# Designing an antibody Fv against a DUF4258 protein

The target is a bacterial DUF4258 domain-containing protein, or possibly one domain of it.

Target sequence: MKVTRYFEATRQRPDRSAIQDEWIQRVVRHPTAEVVQSDGRIRRWAPIVEAEGRYLRVVLLDDGETVHNAFFDRGFTP

Starting Fv, with its heavy (HC) and light (LC) variable domains: VH: QITLKESGPTLVKPTQTLTLTCTVSGFSLTRAHIHWIRQPPGKALEWLGVIYYDGDKDYNAAFMSRLTITKDNSKNQVVLTMNNMDPVDTATYYCARLNFNYRDGVYWGQGTLVTVSS VL: DIQMTQSPSSLSASVGDRVTITCKASQDVDDDLAWYQQKPGKAPKLLIYDASTRATGVPDRFSGSGYGTDFTFTISSLQPEDIATYFCQQYLDDPYTFGQGTKLEIK

Folding the sequences together gives this model.
């Protein structure tokens, strides 16, 4: 899994440290929703069964493969 | 055309319960989260809470002991109830649809001023 | 809670000036950051969301930038109708929180 230095730094946060790499990769491969941002970054979402069905947002760089951010997004409407 | 409109009393006495209704049009409450936000005169906006599309809720901890948000999807209504009102609760109260993941996903009601005084 | 600290609290500028307002989050908010304009007696009007995306119908003179904790809002050429209070809002985490506002006046 390719990641940015920003991702490595932010995943140390208490609210982010429980998010498994396996879940992130699942969202990247099998999103239930996707939005391309105005700056070319890509947001993908999918529910995580192991986390009570909460939706995980994964932010990718414009190459579609480098993970920049990941966190649970309660504001997302499926 | 998407709209939200707050309705309810404009004057409430201290210790009374405030009940405000947000009536929505142009979308289904089963596909949106509805937020309540207030603004005391001359002060910053304060987020009160949200009722999610699925009926789950989150409240600002500062208000959660006296705040209830409910909805009736078939009536297109979201209801804010706030107990034990105090003059410091005087504010303009807004309901809003805040979906920032989509273009044109953000809509605010016009707001209603609620004055709490004897 | 994520505190949003805005600077300056008030600003006086001439028509045609470039105006810059900053917003700092107490912790990372990704780019889940909006800028609003509010005129007296009116509901907030969304200008910018996702830190840099202009809302529909908002003039090109309004722009935003930033990521993480440090955000900037700019009016490239101030117009008389831009007299208002401007504030940021983070929407990454509950409670959603707002900057205290910048009151913009024309001198």
């Amino acid at each position: 899994m390719k990641v940015t230095r920003y991702f490595e730094a932010t995943r140390q946060r208490p609210d982010r440290s429980a998010i498994q790499d396996e879940w992130i990769q699942r969202v990247v491969r099998h999103p239930t929703a996707e939005v391309v941002q105005s700056d070319g970054r890509i947001r993908r979402w999918a529910p995580i069964v192991e986390a009570e069905g909460r939706y995980l947002r994964v932010v990718l760089l414009d190459d579609g493969e480098t993970v920049h951010n990941a966190f649970f997004d309660r504001g997302f409407t499926p | 055309q998407i709209t939200l409109k707050e309705s309810g009393p404009t004057l409430v006495k201290p210790t009374q319960t405030l009940t405000l209704t947000c009536t929505v049009s142009g979308f289904s409450l089963t596909r949106a989260h509805i937020h309540w936000i207030r603004q005391p005169p001359g002060k910053a906006l304060e987020w009160l809470g949200v009722i999610y599309y699925d009926g789950d809720k989150d409240y600002n901890a500062a208000f959660m002991s006296r705040l209830t948000i409910t909805k009736d999807n078939s009536k297109n209504q979201v209801v804010l109830t706030m107990n034990n009102m105090d003059p410091v609760d005087t504010a303009t109260y807004y309901c809003a649809r805040l979906n920032f993941n989509y273009r044109d996903g953000v809509y605010w009601g016009q707001g209603t001023l609620v004055t709490v005084s004897s | 809670d994520i505190q949003m600290t805005q600077s300056p609290s008030s600003l006086s500028a001439s028509v045609g000036d470039r105006v810059t307002i900053t917003c700092k989050a107490s912790q990372d908010v990704d780019d889940d950051l909006a800028w609003y304009q509010q005129k007296p007696g009116k509901a907030p009007k969304l200008l910018i969301y996702d830190a840099s995306t202009r809302a529909t119908g908002v003039p090109d003179r309004f722009s935003g930038s930033g990521y993480g904790t440090d955000f900037t809002f700019t009016i490239s050429s101030l117009q008389p109708e831009d007299i208002a209070t401007y504030f940021c809002q983070q929407y990454l985490d509950d409670p959603y929180t707002f900057g205290q506002g910048t009151k913009l006046e024309i001198k």

The site spans helical Tyr6 and Thr10, a strand surface bearing Arg43, Arg57, Asn69 and Phe71, and loops that include Arg16 and the stretch from Arg74 to Pro78.

All structures and effects on binding here come from computation, not measurement. Numbering is sequential along each chain, and residues without an HC or LC label belong to the target. Each variant is built on, and compared with, the best design so far, called the template.

## 1. What does HC N99P do?

HC Asn99, in CDR-H3, only grazes Thr77. The mutation is predicted to impair binding severely. No reliable pose emerges, perhaps because proline restricts the loop's backbone.

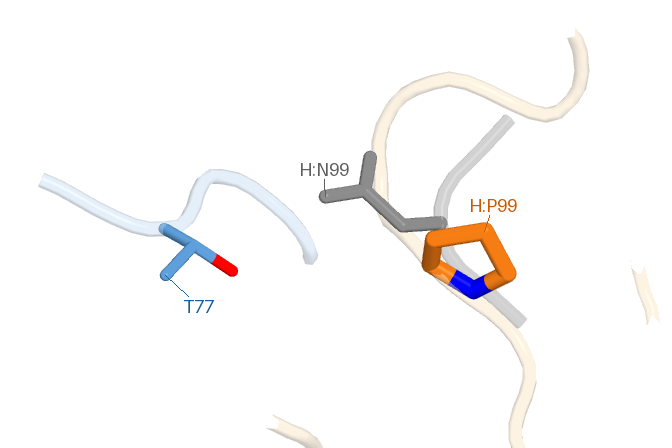
HC N99P near Thr77, with the old side chain gray, the new one orange and the target blue. These views use one predicted model apiece and draw its polar contacts as dashes; the text follows the consensus of the predictions, so the two can differ.

## 2. How does HC H33Y fare?

HC His33, in CDR-H1, hydrogen-bonds to Thr77 and the backbone of Gly75 and Phe76. The variant is a far poorer predicted binder. It cannot be placed with confidence; tyrosine may be too long to reproduce those bonds.

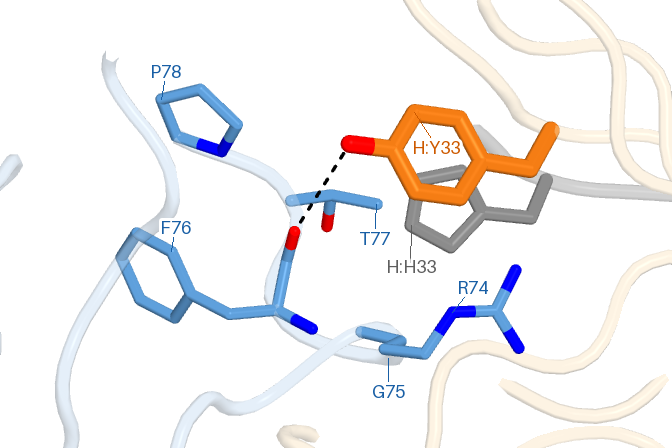
HC H33Y beside the stretch from Arg74 to Pro78.

## 3. What follows from LC L92E?

LC Leu92, in CDR-L3, rests against Phe71. The mutation is expected to hurt. Glutamate keeps that contact and pairs with Arg16, but HC His33 loses its bond to Gly75 and HC Asp54 its salt bridge to Arg74. These losses may outweigh the gain.

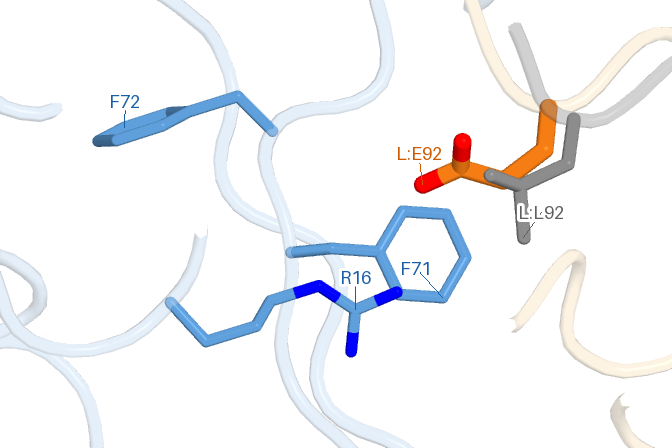
LC L92E with Arg16, Phe71 and Phe72.

## 4. Does HC D56N matter?

HC Asp56, in CDR-H2, forms a salt bridge with Arg74. The variant is inferior by the score. Neutral asparagine holds no steady contact, and HC Asp54 also lets go of Arg74. HC Asp58 and LC Asp94 pair with it instead, apparently without making up the loss.

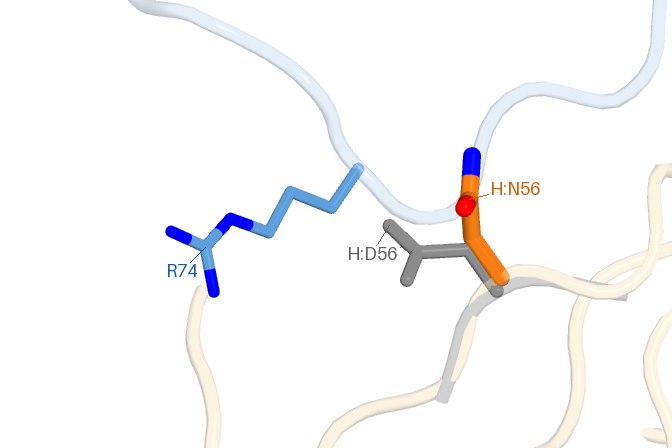
HC D56N with Arg74.

## 5. What about HC D54G?

HC Asp54 pairs with the same arginine. Glycine is predicted to impair binding. It makes no lasting contact, and HC Asp58 replaces HC Asp56 on Arg74, suggesting that the two original aspartates work together.

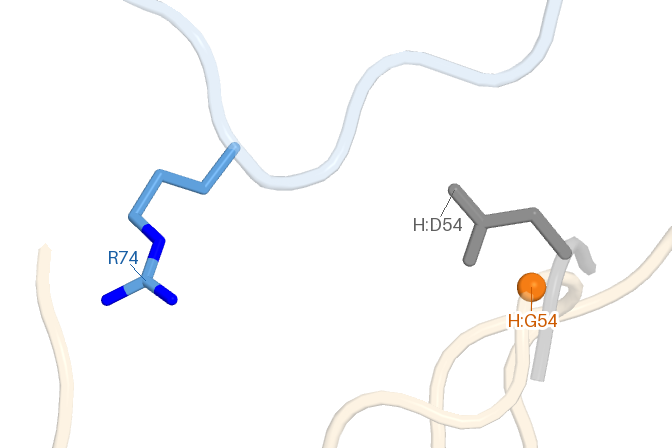
HC D54G with Arg74.

## 6. What happens with LC D32Y?

LC Asp32, in CDR-L1, bridges Arg43 and Arg57. The mutation is predicted to be very harmful. There is no dependable pose to inspect, but a bulky, neutral ring is probably a poor substitute for an acid serving two positive charges.

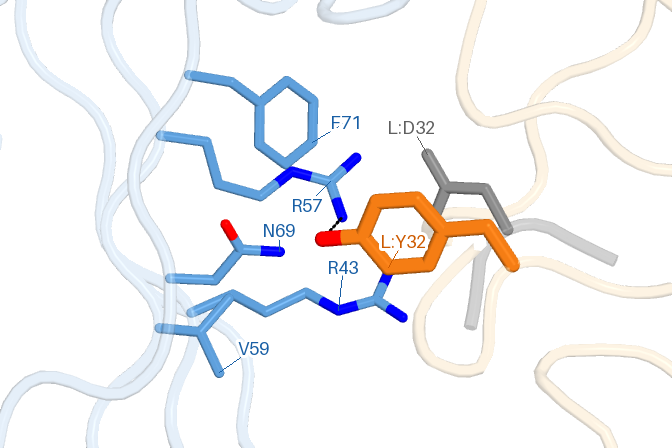
LC D32Y with Arg43, Arg57, Asn69 and Phe71.

## 7. How does HC Y52P compare?

HC Tyr52, in CDR-H2, lies against Arg74. Proline is predicted to be harmless, though no gain, so the template stays. That packing disappears, as do the HC Asp54 and HC Asp56 salt bridges, while LC Asp94 engages Arg74. The contacts do not explain why this exchange is tolerated when similar ones are not.

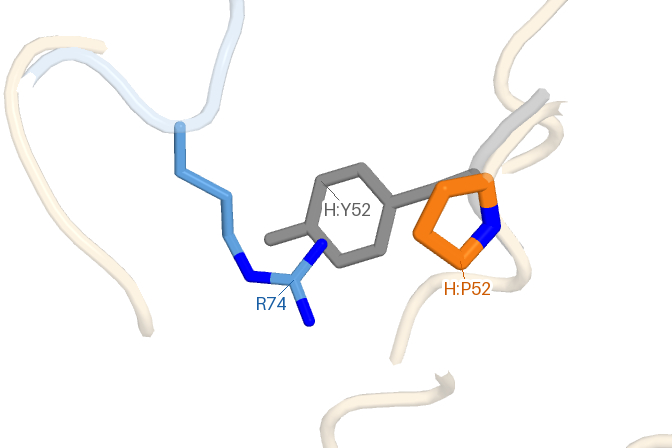
HC Y52P with Arg74.

## 8. What does LC P95A change?

LC Pro95, in CDR-L3, has no steady contact with the target. The mutation is predicted to improve binding, and this variant becomes the template. Alanine has no such contact either, so the effect may be indirect, through a less constrained loop.

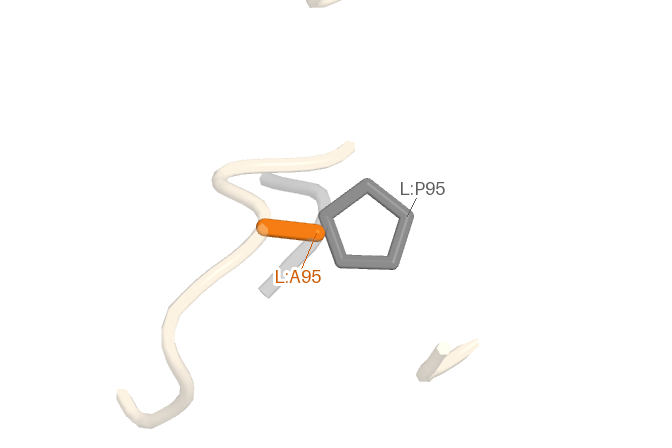
LC P95A, with no target residue close enough to draw.

## 9. Does HC Y53W make a difference?

HC Tyr53, in CDR-H2, leans on Thr77 and Pro78. The variant is about level by the score and is not kept. Tryptophan touches only Pro78, while LC Gln27 gains a hydrogen bond to Arg13. The larger ring seems to offer little here.

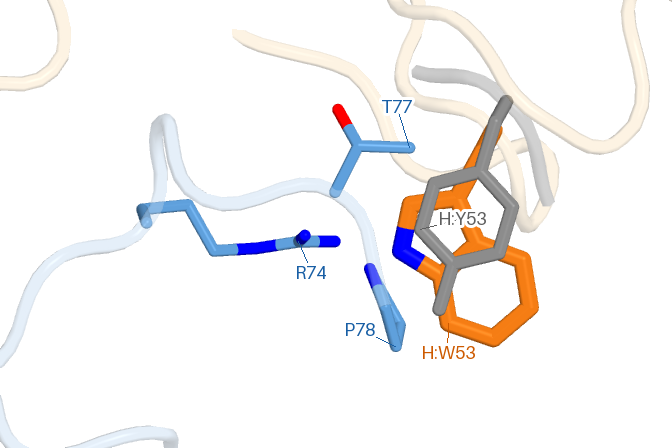
HC Y53W with Arg74, Thr77 and Pro78.

## 10. What comes of LC L92H?

LC Leu92 still sits against Phe71. Histidine is expected neither to help nor to hurt, and the template stands. It keeps Phe71 and hydrogen-bonds to Arg16. Glutamate also reaches Arg16 without benefit, so that contact alone seems insufficient.

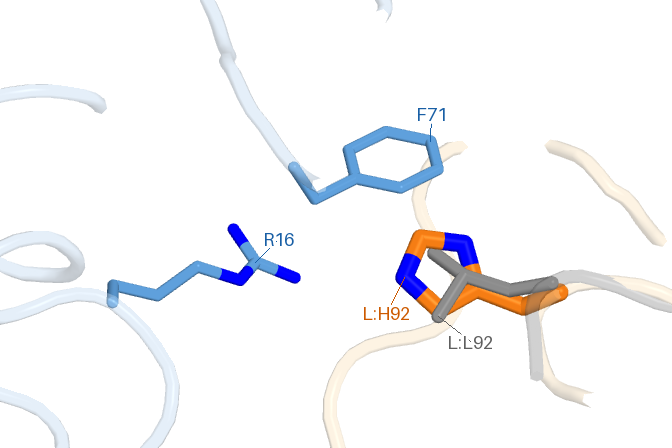
LC L92H with Arg16 and Phe71.

## 11. How does HC F100G turn out?

HC Phe100, in CDR-H3, makes no consistent target contact. The variant is a better predicted binder and becomes the template. Glycine forms a backbone-to-backbone hydrogen bond with Gly75, probably because losing the ring lets the main chain approach. HC His33 trades its Thr77 hydrogen bond for packing, HC Asn99 settles against Thr77, and HC Asn101 leaves Arg43 and Trp45.

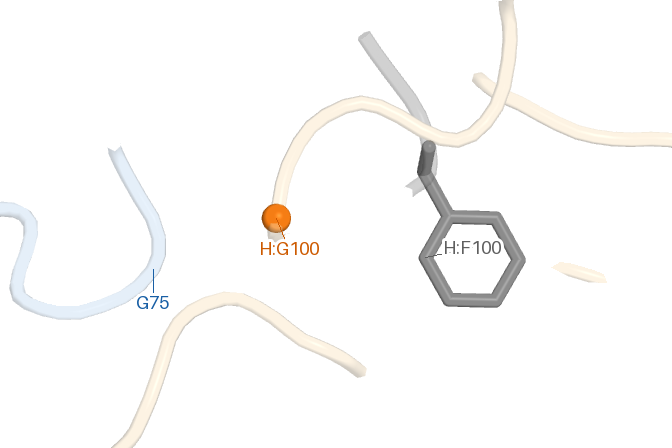
HC F100G near Gly75, with the old binder laid onto the new pose.

## 12. What is the effect of HC D54R?

HC Asp54 retains its salt bridge to Arg74 in this template. Arginine is expected to hurt badly. It finds no stable partner, although HC Asp58 picks up Arg74. Placing like charges together probably adds to the cost of losing the acid.

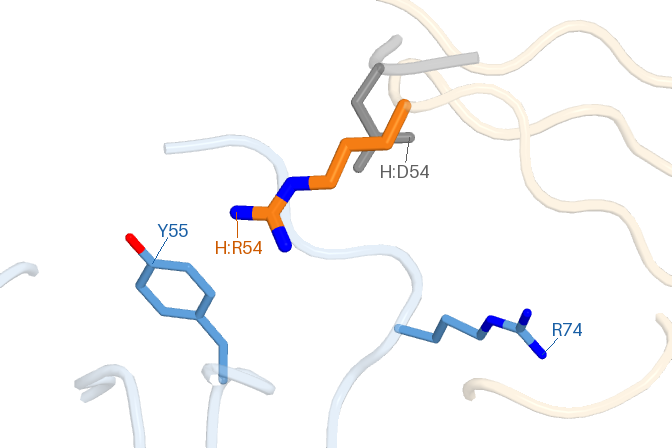
HC D54R with Tyr55 and Arg74.

## 13. And HC D54K?

Lysine replaces the same partner of Arg74. This variant is far inferior by the score. Again the new residue holds no contact and HC Asp58 steps in. Both positive side chains fare badly, which points to charge more than shape.

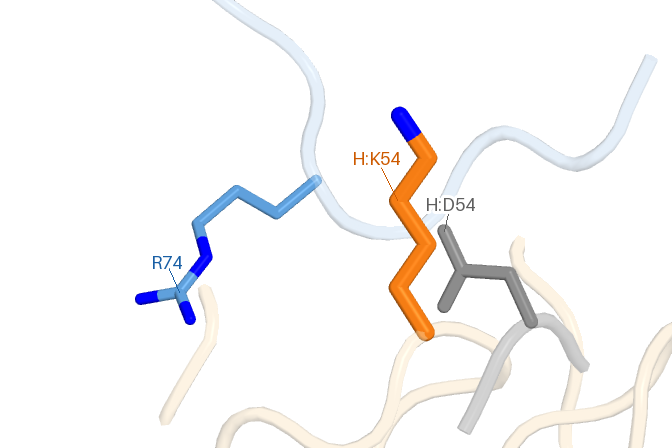
HC D54K with Arg74.

## 14. Where does LC D30E lead?

LC Asp30, in CDR-L1, pairs with Arg57, hydrogen-bonds to Asn69 and touches Phe71. The mutation is predicted to impair binding greatly. Glutamate keeps Asn69 and Phe71 but loses Arg57, and LC Asp28 loses Thr10, Arg16 and Asn69. With charge unchanged, one extra methylene apparently upsets a closely fitted network.

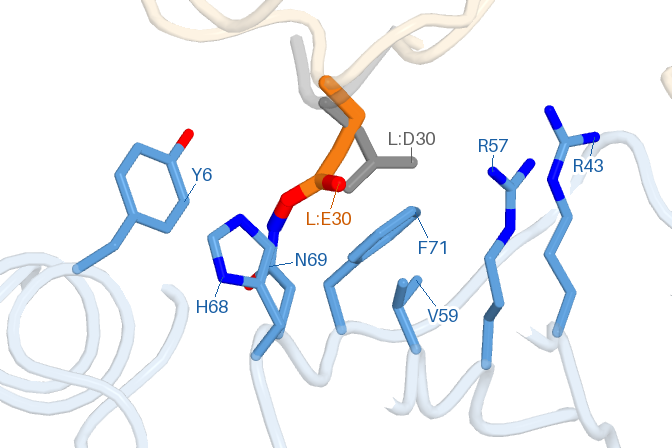
LC D30E with Tyr6, Arg57, Asn69 and Phe71.

## 15. What does LC D28I do?

LC Asp28, also in CDR-L1, hydrogen-bonds to Tyr6 and Asn69, touches Thr10 and pairs with Arg16. The variant is a much poorer predicted binder. Isoleucine retains only Thr10, and LC Asp30 turns from Arg57 and Phe71 toward Tyr6 and Arg16. One acid seemingly cannot do the work of two.

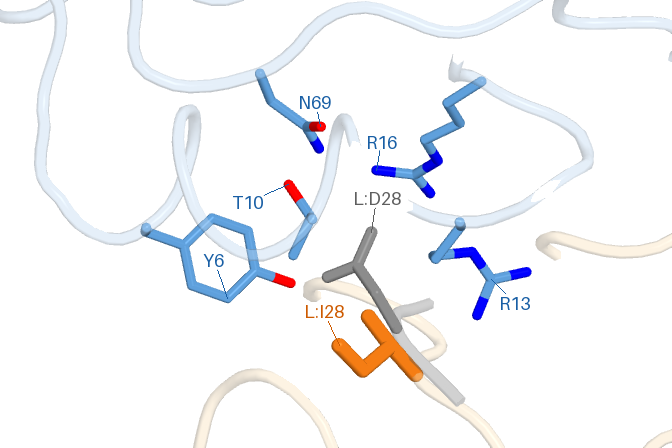
LC D28I with Tyr6, Thr10, Arg13, Arg16 and Asn69.

## 16. How does LC D93G fare?

LC Asp93, in CDR-L3, has no lasting contact with the target. The mutation is expected to help and is kept. Glycine makes no steady contact either, so the contacts leave the gain unexplained; added backbone freedom is one possibility.

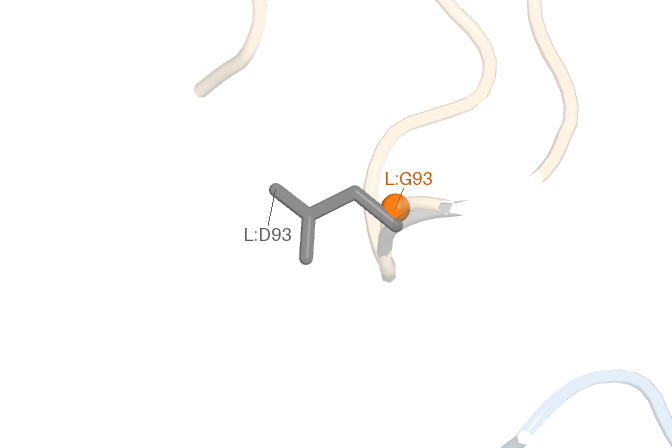
LC D93G, with no target residue close enough to draw.

## Which design comes out best?

The best design carries LC P95A, HC F100G and LC D93G. It is a far better predicted binder than the starting Fv, with a confidently modelled interface.

Final sequence: VH: QITLKESGPTLVKPTQTLTLTCTVSGFSLTRAHIHWIRQPPGKALEWLGVIYYDGDKDYNAAFMSRLTITKDNSKNQVVLTMNNMDPVDTATYYCARLNGNYRDGVYWGQGTLVTVSS VL: DIQMTQSPSSLSASVGDRVTITCKASQDVDDDLAWYQQKPGKAPKLLIYDASTRATGVPDRFSGSGYGTDFTFTISSLQPEDIATYFCQQYLGDAYTFGQGTKLEIK

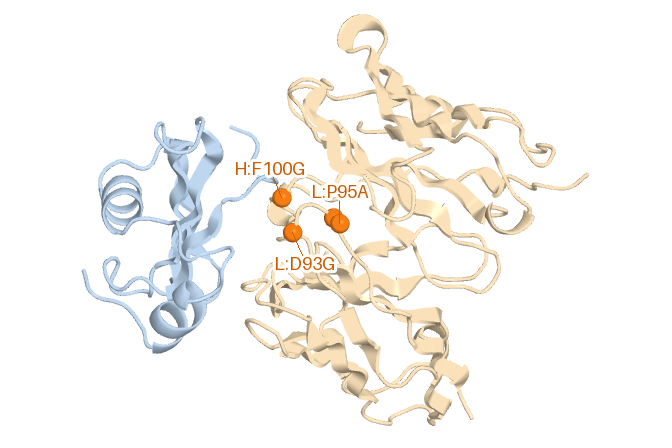
The final complex, with the target pale blue, the binder pale orange and the changed side chains as orange spheres.

## What does this target want from a binder?

The predictions favor well-placed acids facing this arginine-rich site: LC Asp28 at Arg16, LC Asp30 at Arg57, LC Asp32 at Arg43 and Arg57, and HC Asp54 and HC Asp56 at Arg74. They also favor HC His33 and HC Gly100, which hydrogen-bond to the Gly75 backbone.

Packing positions are more forgiving: HC 53 accepts tyrosine or tryptophan against Pro78, and LC 92 leucine or histidine against Phe71. The predicted gains all come from putting glycine or alanine at CDR3 positions that previously lack a steady contact.

The predictions argue against removing or reversing those acidic charges, lengthening LC Asp30, or placing glutamate at LC 92, tyrosine at HC 33 or proline at HC 99.